Side-chain choices for a nanobody against an archaeal BRCT domain

A tryptophan, the only one in the target sequence, sits in a loop and offers a binder its broad aromatic ring. The target is a BRCT domain-containing protein from Candidatus Lokiarchaeota archaeon, and the binder is a nanobody (VHH). All structures and binding outcomes here come from computation, not measurement.

Target sequence: MIADLSLIKFYFSNDLKKIDRDEAKKRVLKNGGLIREEISNDLWYFVTSNPNASSEKFKKARKLGVTFIDELDFLKMIE

Starting nanobody: EVQLVESGGGLVQPGGSLRLSCAASGFTFSDYPMAWYRQAPGKGRELVAGILVNGNTEYADSVKGRFTISRDNAKNTLYLQMNSLRPEDTAVYYCAALPPYNSGVGRPFHWGQGTLVTVSS

Numbering runs sequentially along each chain, not by an antibody scheme. At the start, the nanobody's L52 and E58 in CDR2 and L98 in CDR3 lie against that tryptophan, target W44. Other CDR3 residues reach target Y45, F68 and M77, while the framework meets target A3, D4, L7 and I8. Each mutant is made from, and compared with, the best nanobody so far, called the working design.

1. What happens when a CDR3 proline becomes tyrosine, in P99Y? Result: the mutant is predicted to bind far worse. The proline rests against target M77, and its backbone hydrogen-bonds to target Y45. With tyrosine, no reliable complex emerges. Probably the large ring lacks room, or the loop needs proline's stiffness.

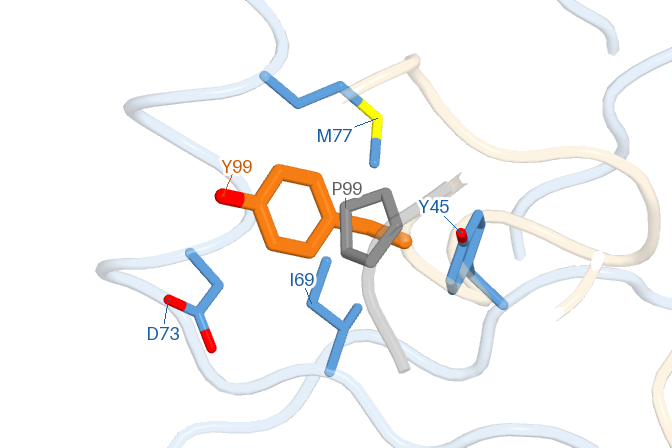
P99Y laid onto the earlier pose beside target Y45, I69, D73 and M77, with the old side chain gray, the new one orange and target residues blue. Throughout, dashed lines are the polar contacts of just the one model drawn; a bond that most other predictions lack is treated as absent in the text.

2. How do two longer side chains fare, G50M in CDR2 and S103K in CDR3? Result: the pair comes out far behind in the prediction. Binder G50 only grazes target W44, as S103 does target D73, and the mutant cannot be placed with confidence. Methionine may crowd the tryptophan, but either replacement could be responsible.

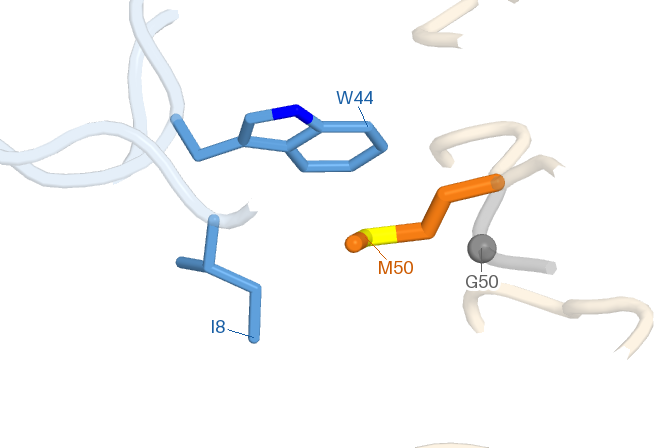
G50M with target I8 and W44.

3. What does a larger aromatic ring do in CDR2, with Y59W? Result: predicted affinity is about the same. Tyrosine and tryptophan both merely brush target L7, so the extra surface seems to find nothing to cover. The working design keeps tyrosine.

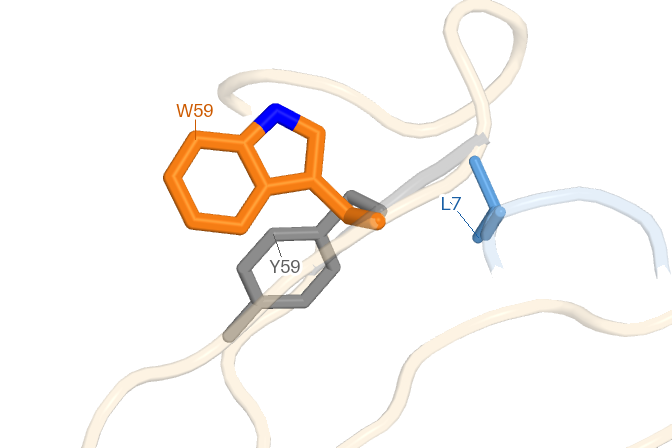
Y59W beside target L7.

4. What about E58H in CDR2 together with F109I in CDR3? Result: this is expected to reduce affinity greatly. Binder E58 forms a salt bridge with target K9 and leans on W44, while binder F109 covers target A3 and M77. The mutant has no dependable pose. Losing the negative charge, the phenyl ring or both could account for that.

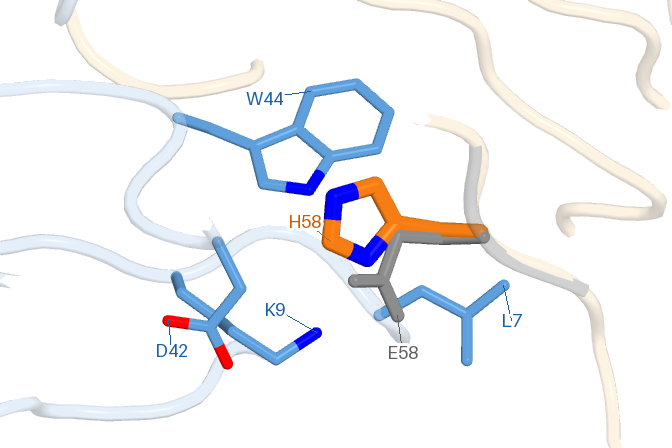
E58H laid onto the earlier pose, among target L7, K9, D42 and W44.

5. How does CDR2 respond to L52A with Y59R? Result: the prediction is essentially level, and neither replacement is kept. Alanine still touches target W44 but loses leucine's contact with D42, and arginine stays at the fringe of target L7. Binder N54 gives up its hydrogen bond to the backbone of target N41, while binder P33 and E58 gain packing against target W44 and L7, respectively. These shifts may cancel.

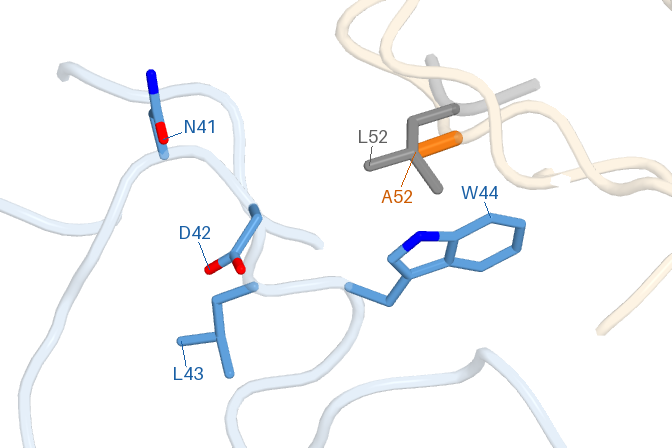
L52A with target N41, D42, L43 and W44.

6. Does it matter if a CDR3 leucine becomes its isomer, in L98I? Result: the change is computed to be highly unfavorable. Leucine sits against target W44, whereas isoleucine yields no trustworthy complex. The two are similarly hydrophobic, but isoleucine branches closer to the backbone, which suggests that shape matters here.

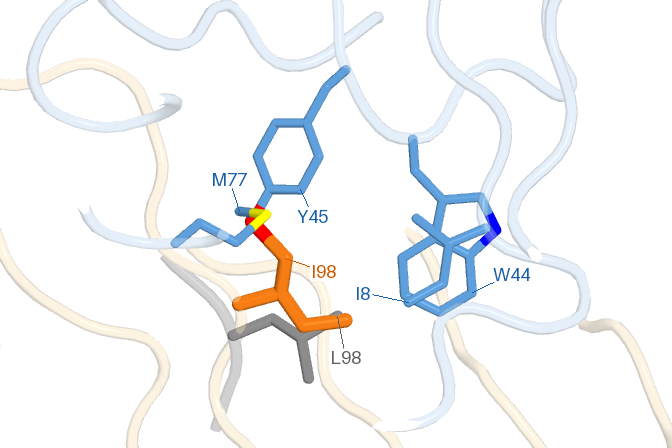
L98I among target I8, W44, Y45 and M77.

7. What follows from removing a small CDR3 side chain, with S103G? Result: the mutant is predicted to bind about as well, and serine stays. A glancing contact with target D73 gives way to one with D70. Binder N56 adds a hydrogen bond to target N41 and binder E58 reaches target L7, with no evident net benefit.

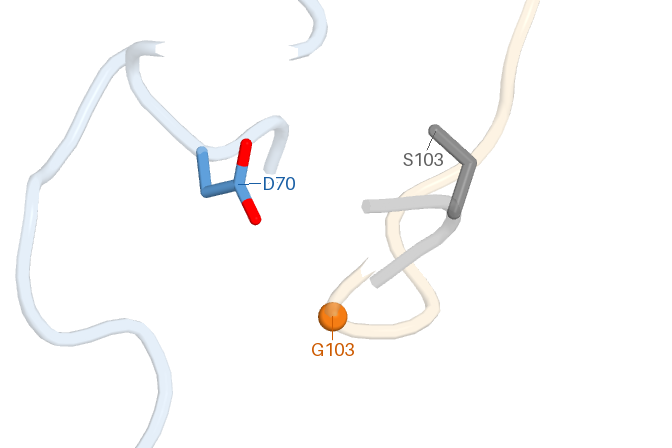
S103G near target D70, with the old binder laid onto the new pose.

8. And from removing a large one in the same loop, with Y101G? Result: this is expected to enhance affinity greatly, and the mutant becomes the working design. Tyrosine lay against target F68, while glycine only skims target T67, F68, I69 and D73. Its neighbors gain, however: binder N102 meets target P51, and the backbone of binder S103 hydrogen-bonds to target D70 and D73. Less bulk and more flexibility apparently let the loop settle onto these aspartates.

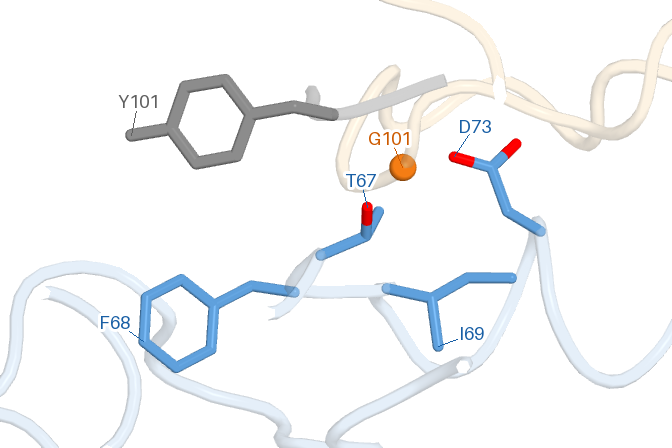
Y101G with target T67, F68, I69 and D73.

9. What do valines do in CDR2 and CDR3, as E58V and G104V? Result: the mutant falls far behind in the prediction. Its placement is uncertain, so only the old contacts can guide us. Valine cannot reproduce the salt bridge from binder E58 to target K9, and it may distort the turn where the backbone of binder G104 bonds to target D70. The effects cannot be separated.

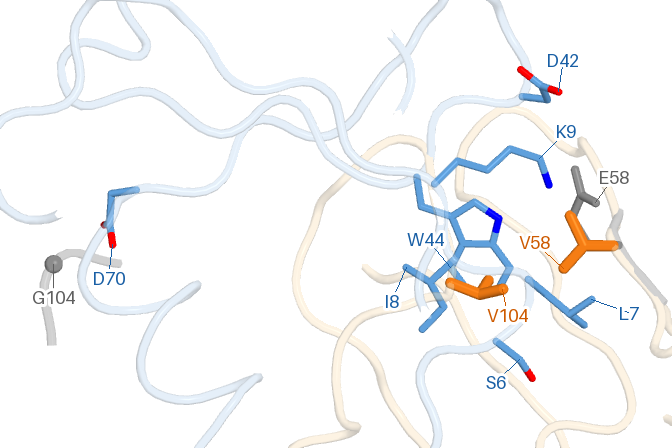
E58V and G104V laid onto the earlier pose, with target residues including K9, W44 and D70.

10. How does an aromatic residue compare with that glutamate, in E58Y alone? Result: predicted binding is far worse. Glutamate lies along target L7 and W44 and pairs with K9, although it is also near the negative target D42. Tyrosine gives no credible pose. The salt bridge likely outweighs any repulsion from the aspartate.

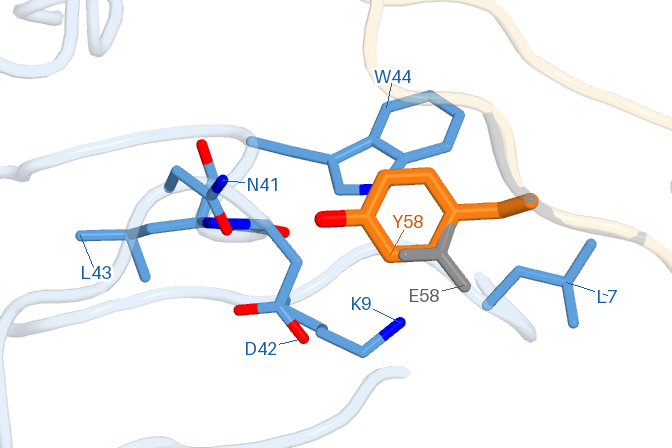
E58Y laid onto the earlier pose, near target L7, K9, D42 and W44.

11. What if CDR3 presents a ring to the target's aromatic residues, through L98F? Result: the replacement is computed to be unfavorable. Phenylalanine retains contact with target W44 and Y45 and adds I8, and binder P33 now meets target W44. But binder E58 loses its packing on target W44, and binder F109 leaves target M77. The ring seems to make room at its neighbors' expense.

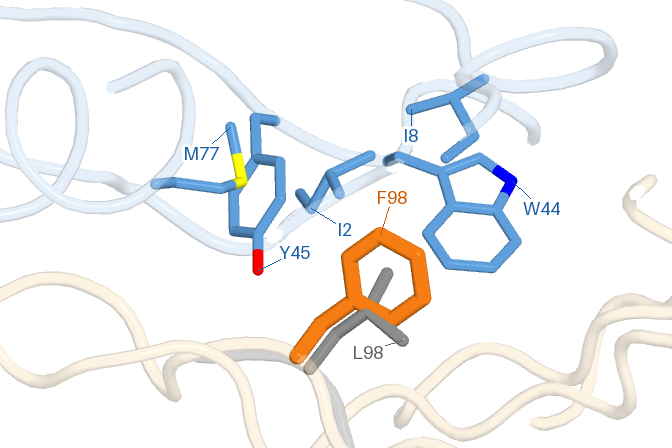
L98F among target I2, I8, W44, Y45 and M77.

12. What comes of exchanging a CDR3 amide for a hydrocarbon, in N102L? Result: expected affinity hardly moves, and asparagine is retained. Both residues touch target P51 and D70. Leucine trades backbone hydrogen bonds with target F68 and D73 for packing against F68 and I69, and binder G101 gains a backbone bond with target D70. It looks like an even exchange.

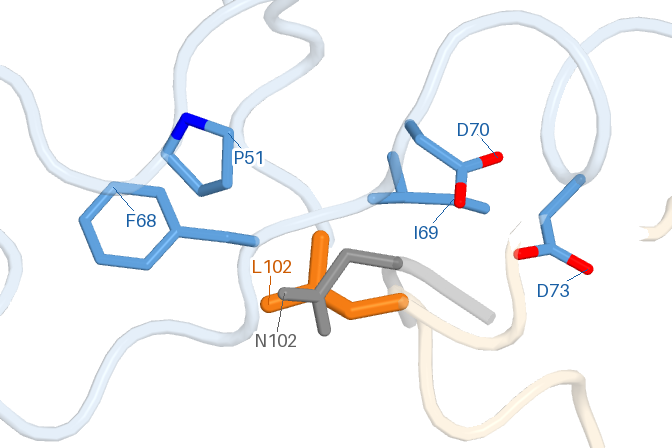
N102L with target P51, F68, I69, D70 and D73.

13. And the reverse exchange in CDR2, L52N? Result: this mutant is predicted to bind worse. Asparagine keeps contact with target W44 but not D42, and binder N54 loses its bond to the backbone of target N41. The mutant carrying L52A had those losses without penalty, so they do not explain the outcome. Perhaps a polar amide is costlier to bury against tryptophan than a methyl group.

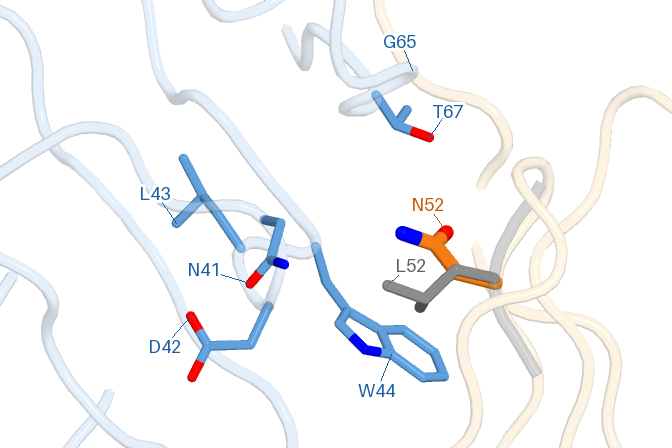
L52N with target N41, D42, L43, W44, G65 and T67.

14. How does a smaller hydrophobic residue serve late in CDR3, with F109V? Result: it is expected to reduce affinity sharply. Phenylalanine spans target A3 and M77, whereas valine makes no consistent contact with the target. It is presumably too short to bridge these surfaces.

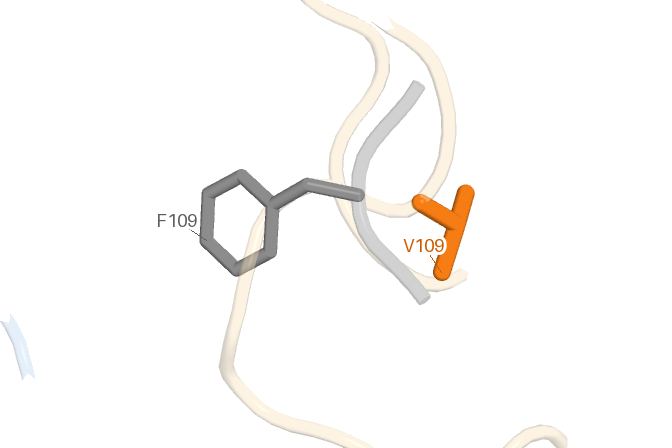
F109V with the old binder laid onto the new pose and no target residue near enough to draw.

15. What is the effect of V53T in CDR2 combined with R107E in CDR3? Result: the pair comes out ahead in the prediction, and both enter the working design. Threonine lightly touches target G65 as well as T67. Binder position 107 bonds to target D73 through its backbone before and after the charge reversal. Binder G101 gains a backbone bond with target D70, while binder N102 leaves target P51. The contacts offer no clear cause, and neither replacement can be credited alone.

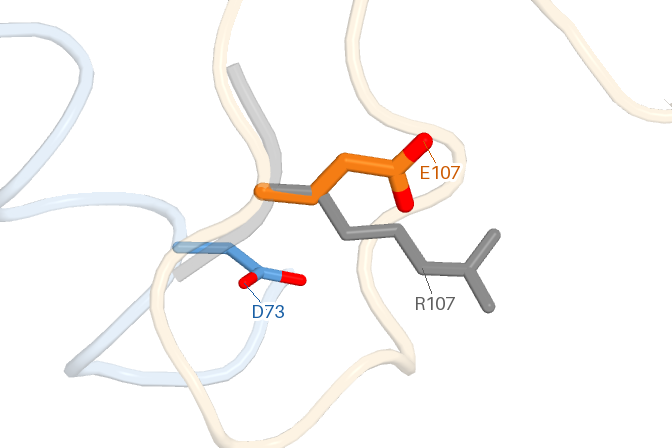
R107E beside target D73.

16. What happens when a CDR1 proline becomes isoleucine, in P33I? Result: the replacement is computed to be favorable and is carried forward. Proline scarcely reaches target Y45 and T67, but isoleucine nestles against W44 and Y45. Its branched hydrocarbon plausibly fills space beside these rings, and no contact is lost elsewhere.

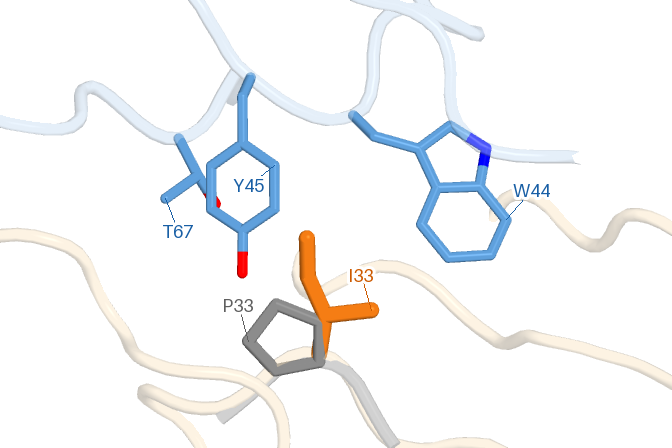
P33I with target W44, Y45 and T67.

17. How does a nonpolar side chain of about glutamate's size do in CDR2, with E58L? Result: the mutant is predicted to bind much worse. Leucine still meets target W44, but contact with L7 and the salt bridge to K9 vanish. Binder L47 gains target W44 while losing I8 and its bond to D4, and binder P99 parts from target M77. As with E58Y, the inference is that the charge pair helps position the wider interface.

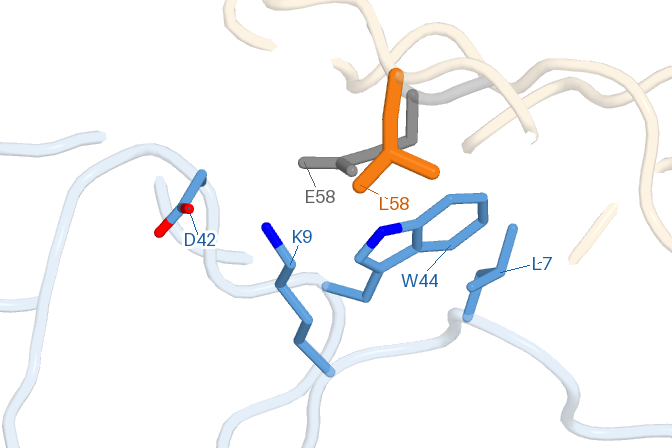
E58L among target L7, K9, D42 and W44.

18. What does stiffening CDR3 with G101P do? Result: it is expected to reduce affinity. Glycine makes a backbone-to-backbone hydrogen bond with target D70, whereas proline rests on target T67 instead. Binder T53 gains a bond to target T67, but binder N102 loses its bond to target D73. Proline has restricted backbone angles and no amide hydrogen, either of which could disturb the loop's fit.

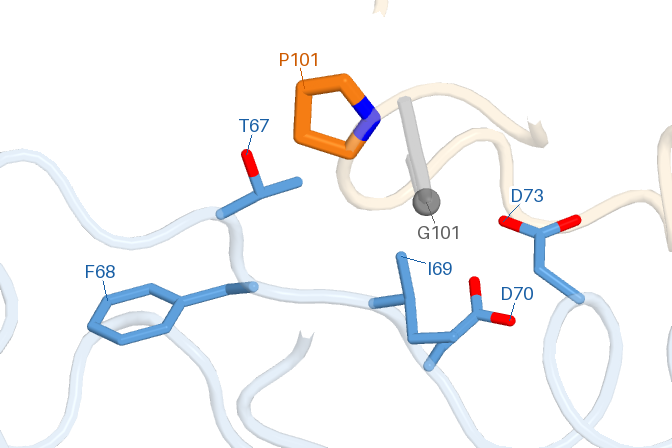
G101P with target T67, F68, I69, D70 and D73.

19. How does L98F in CDR3 behave alongside Y59V in CDR2? Result: the combination is computed to be strongly unfavorable. Valine, like tyrosine, hardly meets target L7, and phenylalanine again adds target I8. Binder P99 loses target M77 and binder F109 loses target A3, although new hydrogen bonds form to target T67 and D73. Crowding by the ring is again plausible, but the larger penalty could reflect Y59V or the changed working design.

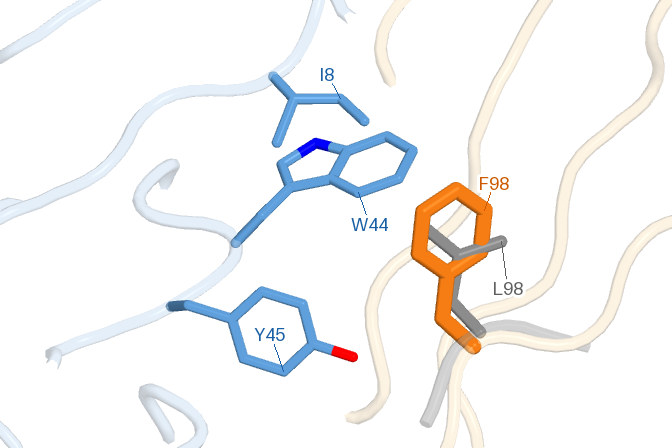
L98F with target I8, W44 and Y45.

The best design overall is mutant 16, which carries P33I, V53T, Y101G and R107E. It is predicted to bind far better than the starting nanobody, and its interface is modelled with confidence.

Final nanobody: EVQLVESGGGLVQPGGSLRLSCAASGFTFSDYIMAWYRQAPGKGRELVAGILTNGNTEYADSVKGRFTISRDNAKNTLYLQMNSLRPEDTAVYYCAALPPGNSGVGEPFHWGQGTLVTVSS

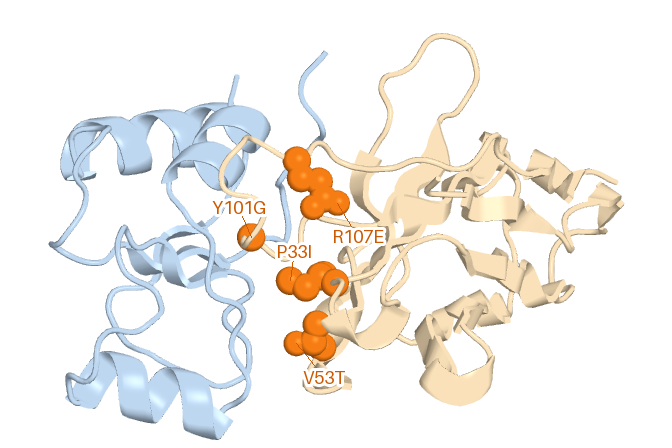
The whole final complex, with the target pale blue, the binder pale orange and side chains that differ from the start as orange spheres.

So what does this target want from a binder? Around target W44 and Y45, the predictions favor aliphatic side chains of the appropriate shape: isoleucine at binder position 33, leucine at 98 and leucine at 52, where alanine is tolerated in a paired mutant. They favor binder E58 opposite target K9, binder P99 against target Y45 and M77, and the long reach of binder F109 across target A3 and M77. The binder's Y37, L47, N54, N56 and W111 also line the interface, though no mutant tests them.

At target D70 and D73, the predictions favor a CDR3 that offers its backbone for hydrogen bonding, with glycine at binder position 101. Binder T53 and E107 are supported only as a pair, and positions 59, 102 and 103 each accept some change without gain. In the binder, the predictions argue against giving up the negative charge at 58, and against asparagine at 52, isoleucine or phenylalanine at 98, tyrosine at 99, tyrosine or proline at 101, and valine at 109.